# Minibinder substitutions against Mucin-6

The target is human Mucin-6 (MUC6).

Target sequence: GHCSLEGGSFVTTFDARPYRFHGTCTYILLQSPQLPEDGALMAVYDKSGVSHSETSLVAVVYLSRQDKIVISQDEVVTNNGEAKWLPYKTRNITVFRQTSTHLQMATSFGLELVVQLRPIFQAYVTVGPQFRGQTRGLCGNFNGDTTDDFTTSMGIAEGTASLFVDSWRAGNCPAALERETDPCS

Starting binder: DTLREEAERLYEEAKKLMEEAIRAFEAGNFEEAFRLAMEAGRLITEAIRLAAEAIKEGDTDPETILLLKYAEWLAEIVELFIERVAEEL

In silico complex, binder last:
Amino acid sequence: GHCSLEGGSFVTTFDARPYRFHGTCTYILLQSPQLPEDGALMAVYDKSGVSHSETSLVAVVYLSRQDKIVISQDEVVTNNGEAKWLPYKTRNITVFRQTSTHLQMATSFGLELVVQLRPIFQAYVTVGPQFRGQTRGLCGNFNGDTTDDFTTSMGIAEGTASLFVDSWRAGNCPAALERETDPCS
Amino acid sequence: DTLREEAERLYEEAKKLMEEAIRAFEAGNFEEAFRLAMEAGRLITEAIRLAAEAIKEGDTDPETILLLKYAEWLAEIVELFIERVAEEL
């Protein structure tokens, strides 16, 4: 399964459903019982232009009980807040520079992350077949059906990306609907 | 102990009880499976309440929010399992 985070907040799910959202928060991309130690992959978005409605990816985070690995657009990799030289290994995870513009996080549990650092900060998530039907988050549920990829954290399938995305926030940040209700100029 | 730490403890115990319930179900001990699953459900309900309270009181760390999301998912699984076991009773 493949999930991508590209350009101006475009996402393509594991079931190939594309959508776009505008938000300035940390969001859960992927949670699954297949990730050890209650792990999750998360994405951090921030403002990218002159309009507060333009946002882009600024970091990707892998969080578990053991690790908090952050790969940020400033090209620094940390684990639990400490900067790490690459290649960086734990028991199950290796982070290394794939090319001058790409980093890769490889794992023993079927998750692979490739981060493009330049010219635009983008991320590409790959999961093995053991994840089929066992994922939740912005990357969808990986069940082969695009009609329910917008399933919220409460298990409700939504028809719009904004409600779905807001349910996957992992921080104290404004909801997408609040941004849509800003006063007109 | 913080609200998040107590919620985490209850969530882990609920997971353990569900493993035991599944083993009992596989062994045909449906009354025991039901009893264990009902207890797991009580613990996970409390874990969800405590995690949500922690968030409401300002603990917006990703760890706490992730705990809530996993606890909510387990609660769905527990509910479905209880219904499945009840069919055998």
């Amino acid at each position: 399964g493949h999930c991508s985070l590209e350009g101006g907040s475009f996402v393509t799910t594991f079931d190939a459903r594309p959508y776009r959202f505008h938000g300035t928060c940390t969001y859960i991309l992927l949670q699954s019982p297949q990730l050890p130690e209650d792990g999750a992959l998360m994405a951090v978005y921030d403002k990218s232009g002159v309009s507060h409605s333009e946002t882009s990816l600024v970091a990707v985070v892998y969080l578990s009980r053991q690790d908090k690995i952050v790969i940020s657009q400033d090209e620094v990799v940390t684990n639990n807040g400490e900067a790490k030289w690459l290649p960086y290994k734990t028991r199950n995870i290796t982070v290394f520079r794939q090319t001058s513009t790409h980093l890769q996080m490889a794992t023993s549990f079927g998750l692979e992350l490739v981060v493009q650092l330049r010219p635009i900060f983008q991320a590409y998530v790959t999961v093995g077949p053991q994840f089929r039907g066992q994922t939740r988050g912005l990357c969808g549920n990986f069940n082969g059906d695009t009609t329910d990829d917008f399933t919220t954290s409460m298990g409700i399938a939504e028809g719009t990306a904004s409600l779905f995305v807001d349910s996957w926030r992992a921080g104290n940040c404004p909801a997408a609907l609040e941004r849509e209700t800003d006063p007109c100029s | 102990d913080t609200l998040r730490e107590e919620a985490e403890r209850l969530y882990e115990e609920a997971k353990k009880l569900m493993e035991e319930a599944i083993r009992a179900f596989e062994a045909g001990n449906f009354e025991e499976a039901f009893r264990l699953a009902m207890e797991a459900g009580r613990l996970i309900t409390e874990a969800i309440r405590l995690a949500a309270e922690a968030i409401k009181e300002g603990d917006t760390d990703p760890e706490t929010i992730l705990l809530l999301k996993y606890a909510e998912w387990l609660a769905e699984i527990v509910e479905l399992f209880i219904e499945r076991v009840a069919e055998e009773l």

All structures and binding outcomes here are predicted by computation, and none has been measured.

## 1. P62F, L66D, K69S

In binder helix 3, P62 rests against target M42, and L66 against A40 and M42. Binder K69 hydrogen-bonds to target S153 and the S167 backbone.

The modelled interaction gets far weaker, so the starting design remains the baseline. The binder can no longer be placed reliably, leaving its new contacts unknown. Putting aspartate against a nonpolar patch is a plausible cause, though the bulkier F62 and shorter S69 may contribute.

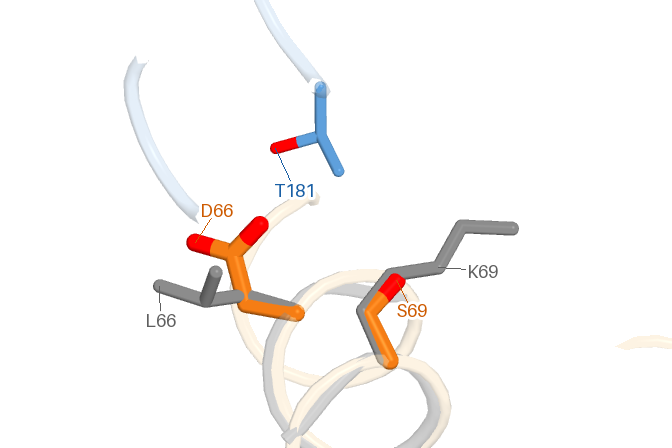
L66D and K69S with target T181, the old binder overlaid on the new pose, with old side chains gray, new ones orange and the target blue. These views use one predicted model apiece and draw its polar contacts as dashes; the discussion ignores those that don't recur across predictions.

## 2. E8W, E12R, L80E

Binder E8 and E12, in helix 1, both form salt bridges with target R65, while E12 also sits near the like-charged target D38. L80, in helix 3, has no consistent contact.

This design strengthens the modelled interaction and becomes the baseline. W8 lies against target D38 and R65, R12 brings a positive charge near R65, and E80 stays clear. Binder E5 and E63 now pair with R65, E63 leaves target L63, and K69 reaches target I28. The added packing and replacement salt bridges may outweigh the repulsion at R12.

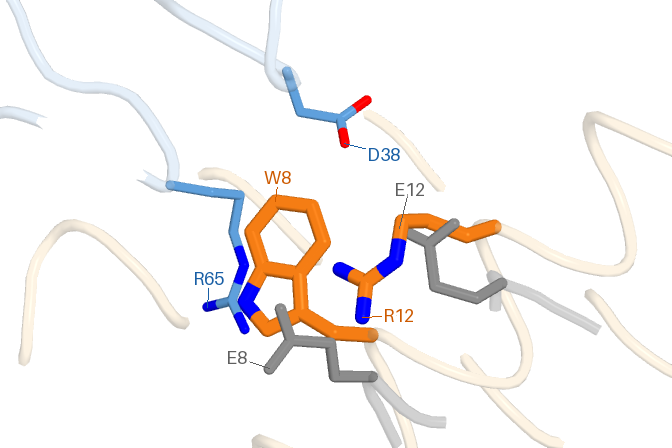
E12R and E8W with target D38 and R65.

## 3. W8L, R12D, K15R, E63W, K69R

Binder W8 covers target D38 and R65, R12 lies near R65, K15 pairs with D38, and E63 pairs with R65. Binder K69 contacts target I28, S153 and W168, with hydrogen bonds to S153 and the S167 backbone.

The modelled interaction gets stronger, and all five substitutions carry forward. D12 forms a salt bridge with R65 and R15 with D38, although each also neighbors a like charge. W63 lies against both target residues, while L8 only grazes R65. R69 keeps the lysine's packing without its hydrogen bonds. Binder E5 loses its salt bridge, and E72 loses contact with target M154. Better charge pairing and aromatic packing from helix 3 may explain the gain, but no substitution is isolated.

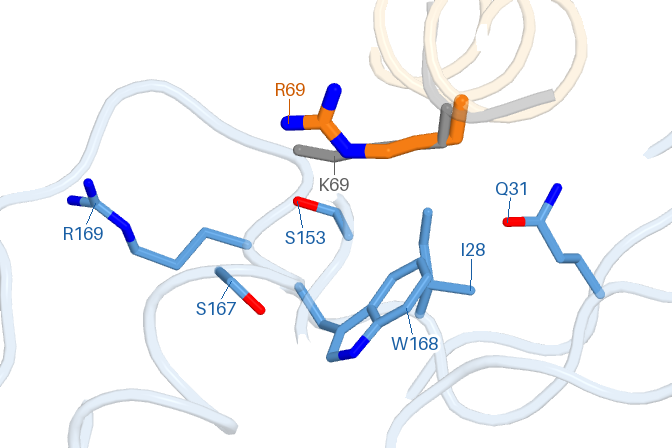
K69R with target I28, Q31, S153, S167, W168 and R169.

## 4. L8E, D59E

Binder L8 brushes target R65, and D59, in a binder loop, has no lasting contact.

The modelled interaction is probably weaker, so design 3 stays the baseline. Neither glutamate engages the target consistently, and the contacts offer little explanation.

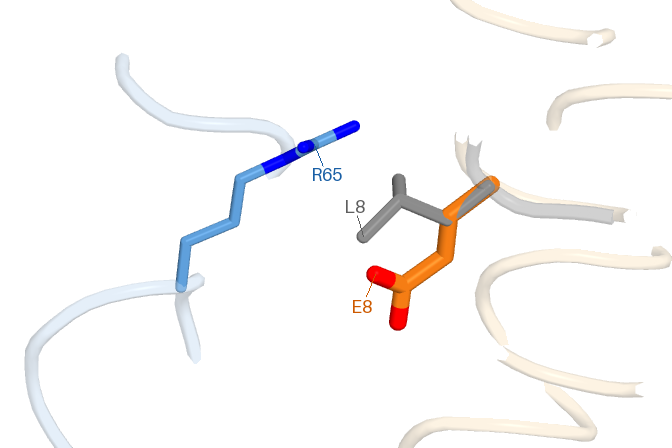
L8E with target R65.

## 5. R4E, E5D, L8S

Of these helix 1 residues, R4 and E5 make no stable contact, and L8 lightly touches target R65.

A weaker modelled interaction leaves the baseline unchanged. E4 and D5 remain unengaged, S8 still grazes R65, and binder L66 gains contact with target L63. The contacts do not account for the loss, though aspartate and serine may destabilize the helix.

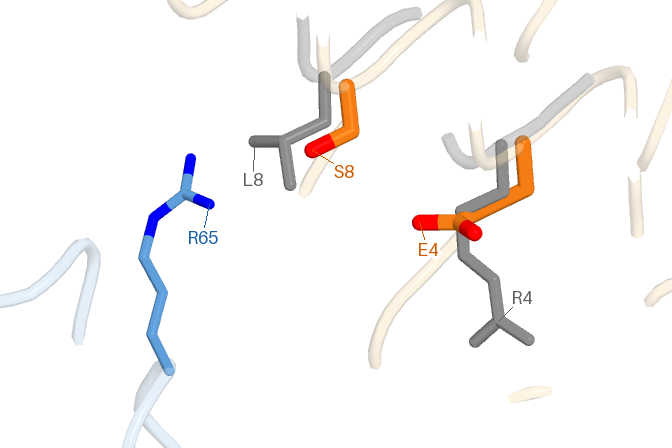
L8S and R4E with target R65.

## 6. L8E, Y70W

Binder L8 skims target R65. Y70, in helix 3, sits against target Q31, S32 and D38 and hydrogen-bonds to the backbone of S32 and G39.

The modelled interaction weakens slightly, and neither substitution is kept. W70 retains the packing and adds target P33, but trades the tyrosine's hydrogen bonds for one to the D38 backbone. E8 pairs with R65, and binder L66 gains target Q31 and L63. The site seems to accept a larger ring, although the tyrosine hydroxyl may suit its backbone groups better.

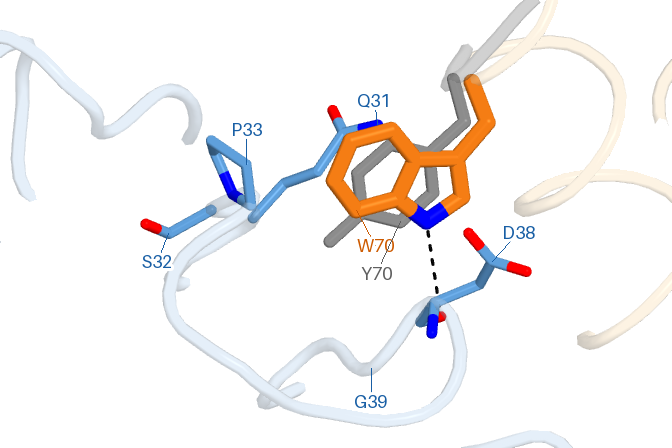
Y70W with target Q31, S32, P33, D38 and G39.

## 7. L8E, T64V

Binder L8 has marginal contact with target R65, while T64, early in helix 3, has no regular partner on the target.

Here the modelled interaction gets much weaker, and the baseline stands. E8 forms a salt bridge with R65, and V64 stays unengaged. Binder L66 adds packing with target I28 and L63 and a backbone hydrogen bond to Q31. These gains do not explain the drop. The threonine hydroxyl might matter within the binder itself.

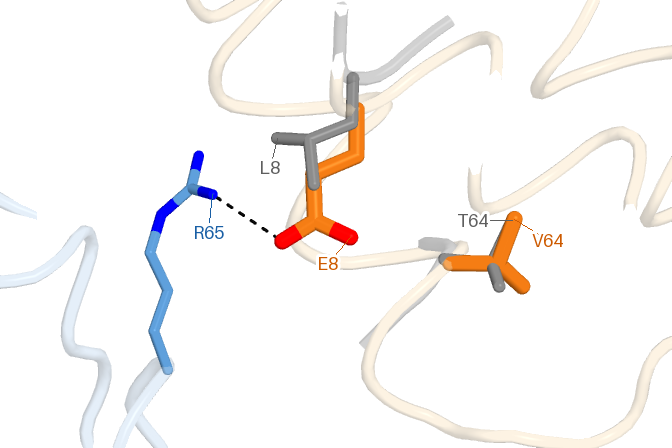
L8E and T64V with target R65.

## 8. L8E, D12Q

Binder L8 grazes target R65, and D12 forms a salt bridge with it while lying close to target D38.

The pair weakens the modelled interaction and is dropped. Q12 hydrogen-bonds to D38 but loses the salt bridge, and E8 hardly reaches R65. Binder W63 gains target S64, and R15 no longer crowds R65. Pairing position 12 with R65 may be worth more than relieving the nearby repulsions.

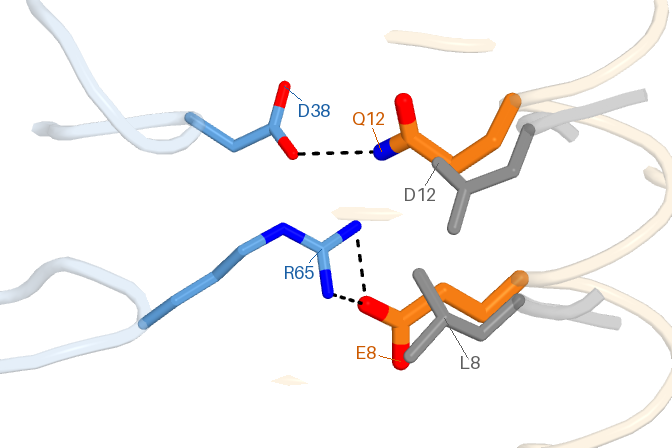
D12Q and L8E with target D38 and R65.

## 9. I65Y, A86K

Binder I65 rests on target loop residues A170 and G171. A86, late in helix 3, makes no persistent contact.

The modelled interaction gets stronger, making this the new baseline. Y65 preserves the packing and adds hydrogen bonds to the backbone of target G171 and N172, while K86 stays off the interface. Tyrosine is the likelier contributor, since it can both cover the loop and bond to it, but the two substitutions are not separated.

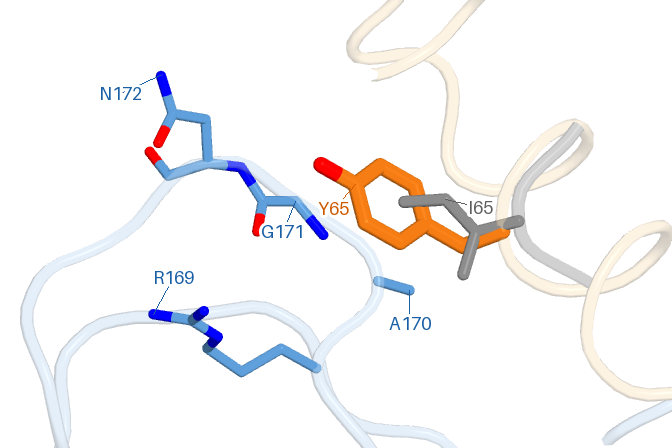
I65Y with target R169, A170, G171 and N172.

## 10. A52Y

A52, in binder helix 2, has no sustained contact with the target.

The modelled interaction is about the same, so design 9 remains the baseline. Y52 just reaches target M154, which binder E72 now contacts too. Such peripheral contact apparently adds little.

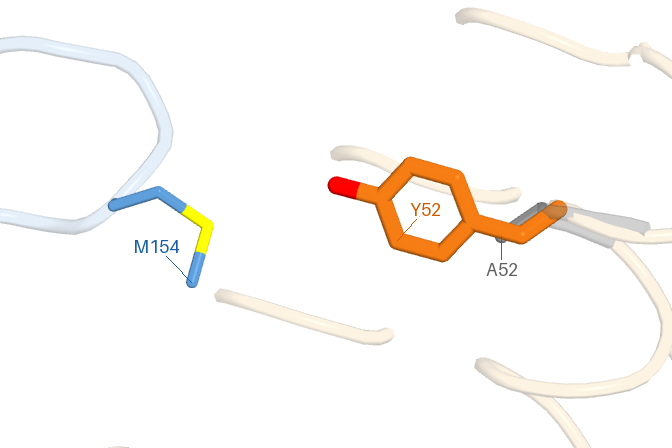
A52Y with target M154.

## 11. L8Q, Y65I, K86A

Binder L8 brushes target R65, and K86 is unengaged. Binder Y65 covers target A170 and G171 and bonds to the G171 and N172 backbone.

The modelled interaction becomes far weaker, and the baseline holds. I65 keeps the packing but loses the hydrogen bonds, Q8 grazes R65, and A86 stays clear. Binder W63 exchanges target D38 for S64. This fits a role for the tyrosine's hydrogen bonds, although L8Q and K86A may share responsibility.

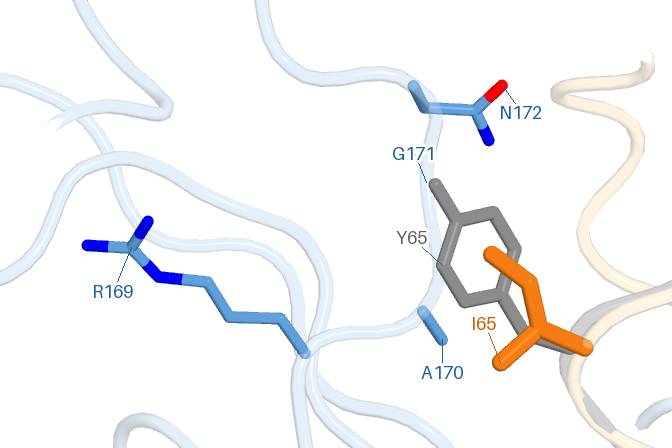
Y65I with target R169, A170, G171 and N172.

## 12. L8E

Binder L8, in glancing contact with target R65, now changes alone.

The modelled interaction is essentially unchanged, and leucine stays. E8 packs and pairs with R65, binder Y11 gains packing with target D38, and binder Y65 loses its bond to target N172. The new salt bridge brings no net gain, perhaps because water competes for it. The losses in designs 4, 6, 7 and 8 may therefore owe more to the accompanying substitutions, though their baseline differs.

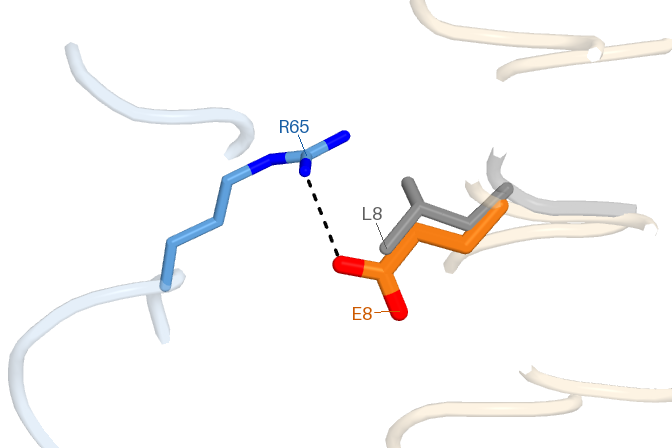
L8E with target R65.

## 13. L8E, L74F

Binder L8 lightly touches target R65, and L74, in helix 3, has no stable contact.

Little changes in the modelled interaction, and the baseline is retained. E8 again pairs with R65, while F74 stays unengaged. Binder Y11, T60 and Y65 gain packing with target D38, N172 and R169, respectively. Y65 loses its N172 bond, and binder R15 is no longer near target R65. These shifts appear minor or offsetting.

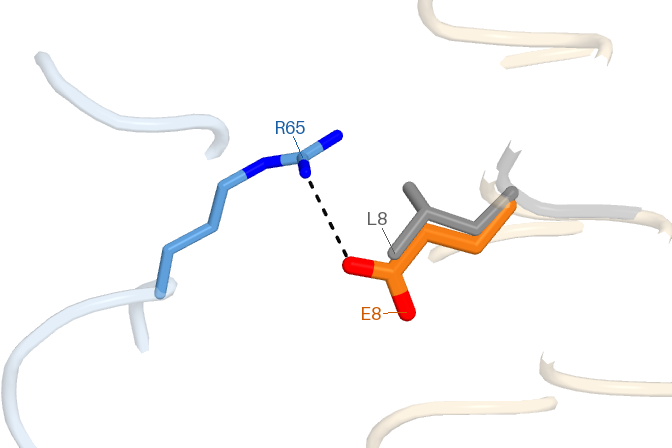
L8E beside target R65.

## 14. Y11F, I22E

In binder helix 1, Y11 hydrogen-bonds to target D38, and I22 makes no consistent contact.

The modelled interaction holds roughly level, and neither substitution carries forward. F11 only brushes target D38 and R65, E22 stays clear, and binder Y65 loses its bond to target N172. The Y11 hydroxyl seems dispensable, unless I22E masks its loss.

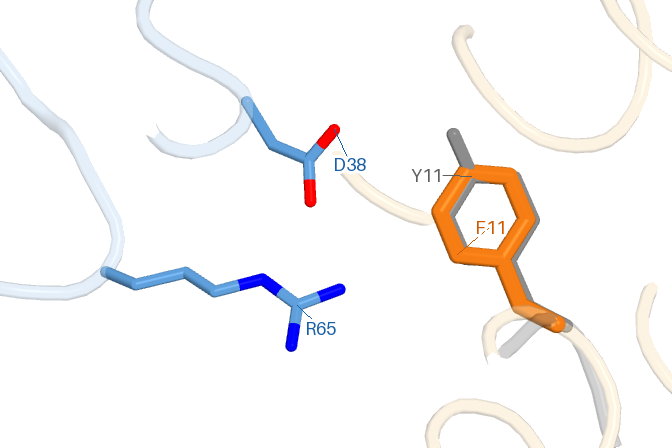
Y11F with target D38 and R65.

## What the predictions favor

Design 9 is the best overall, with a confidently predicted interface and a far stronger modelled interaction than the start. Its net substitutions are E8L, E12D, K15R, E63W, I65Y, K69R, L80E and A86K.

Final binder: DTLREEALRLYDEARKLMEEAIRAFEAGNFEEAFRLAMEAGRLITEAIRLAAEAIKEGDTDPWTYLLLRYAEWLAEIVEEFIERVKEEL

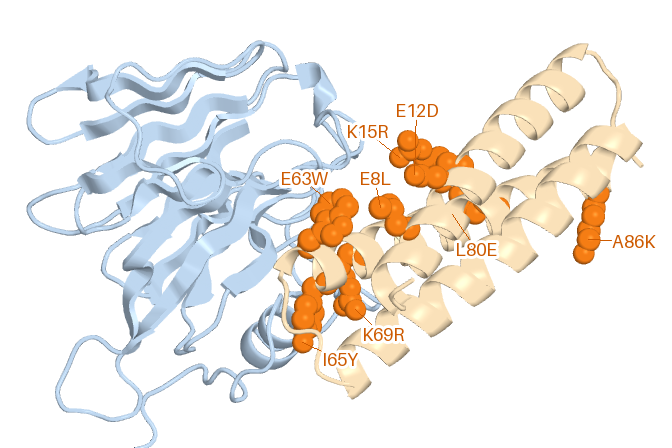
The final complex, with the target pale blue, the binder pale orange and side chains that differ from the start as orange spheres.

The predictions favor an interface carried by an aromatic-rich helix 3. Nonpolar P62 and L66 meet the target patch of A40, M42 and L63, and binder W63 covers target D38, L63 and R65. Tyrosines at binder positions 65 and 70 combine packing with hydrogen bonds to loop backbones. A long, basic side chain at 69 lies along target I28, S153 and W168. Binder W73 spans target Q31 to P33 and Q134 to R136, and E76 pairs with R136, though neither binder position is varied.

On helix 1, the favored arrangement is an acid at 12 facing target R65 and a base at 15 facing target D38. Position 8 accepts leucine or glutamate, and 11 appears to tolerate phenylalanine.

The changes to avoid, all inferred from combined substitutions, are placing charge at binder position 66 while altering 62 and 69, neutralizing D12, and replacing the tyrosines at 65 or 70. Residues outside the interface also deserve care, since T64V accompanies a large predicted loss despite added contacts.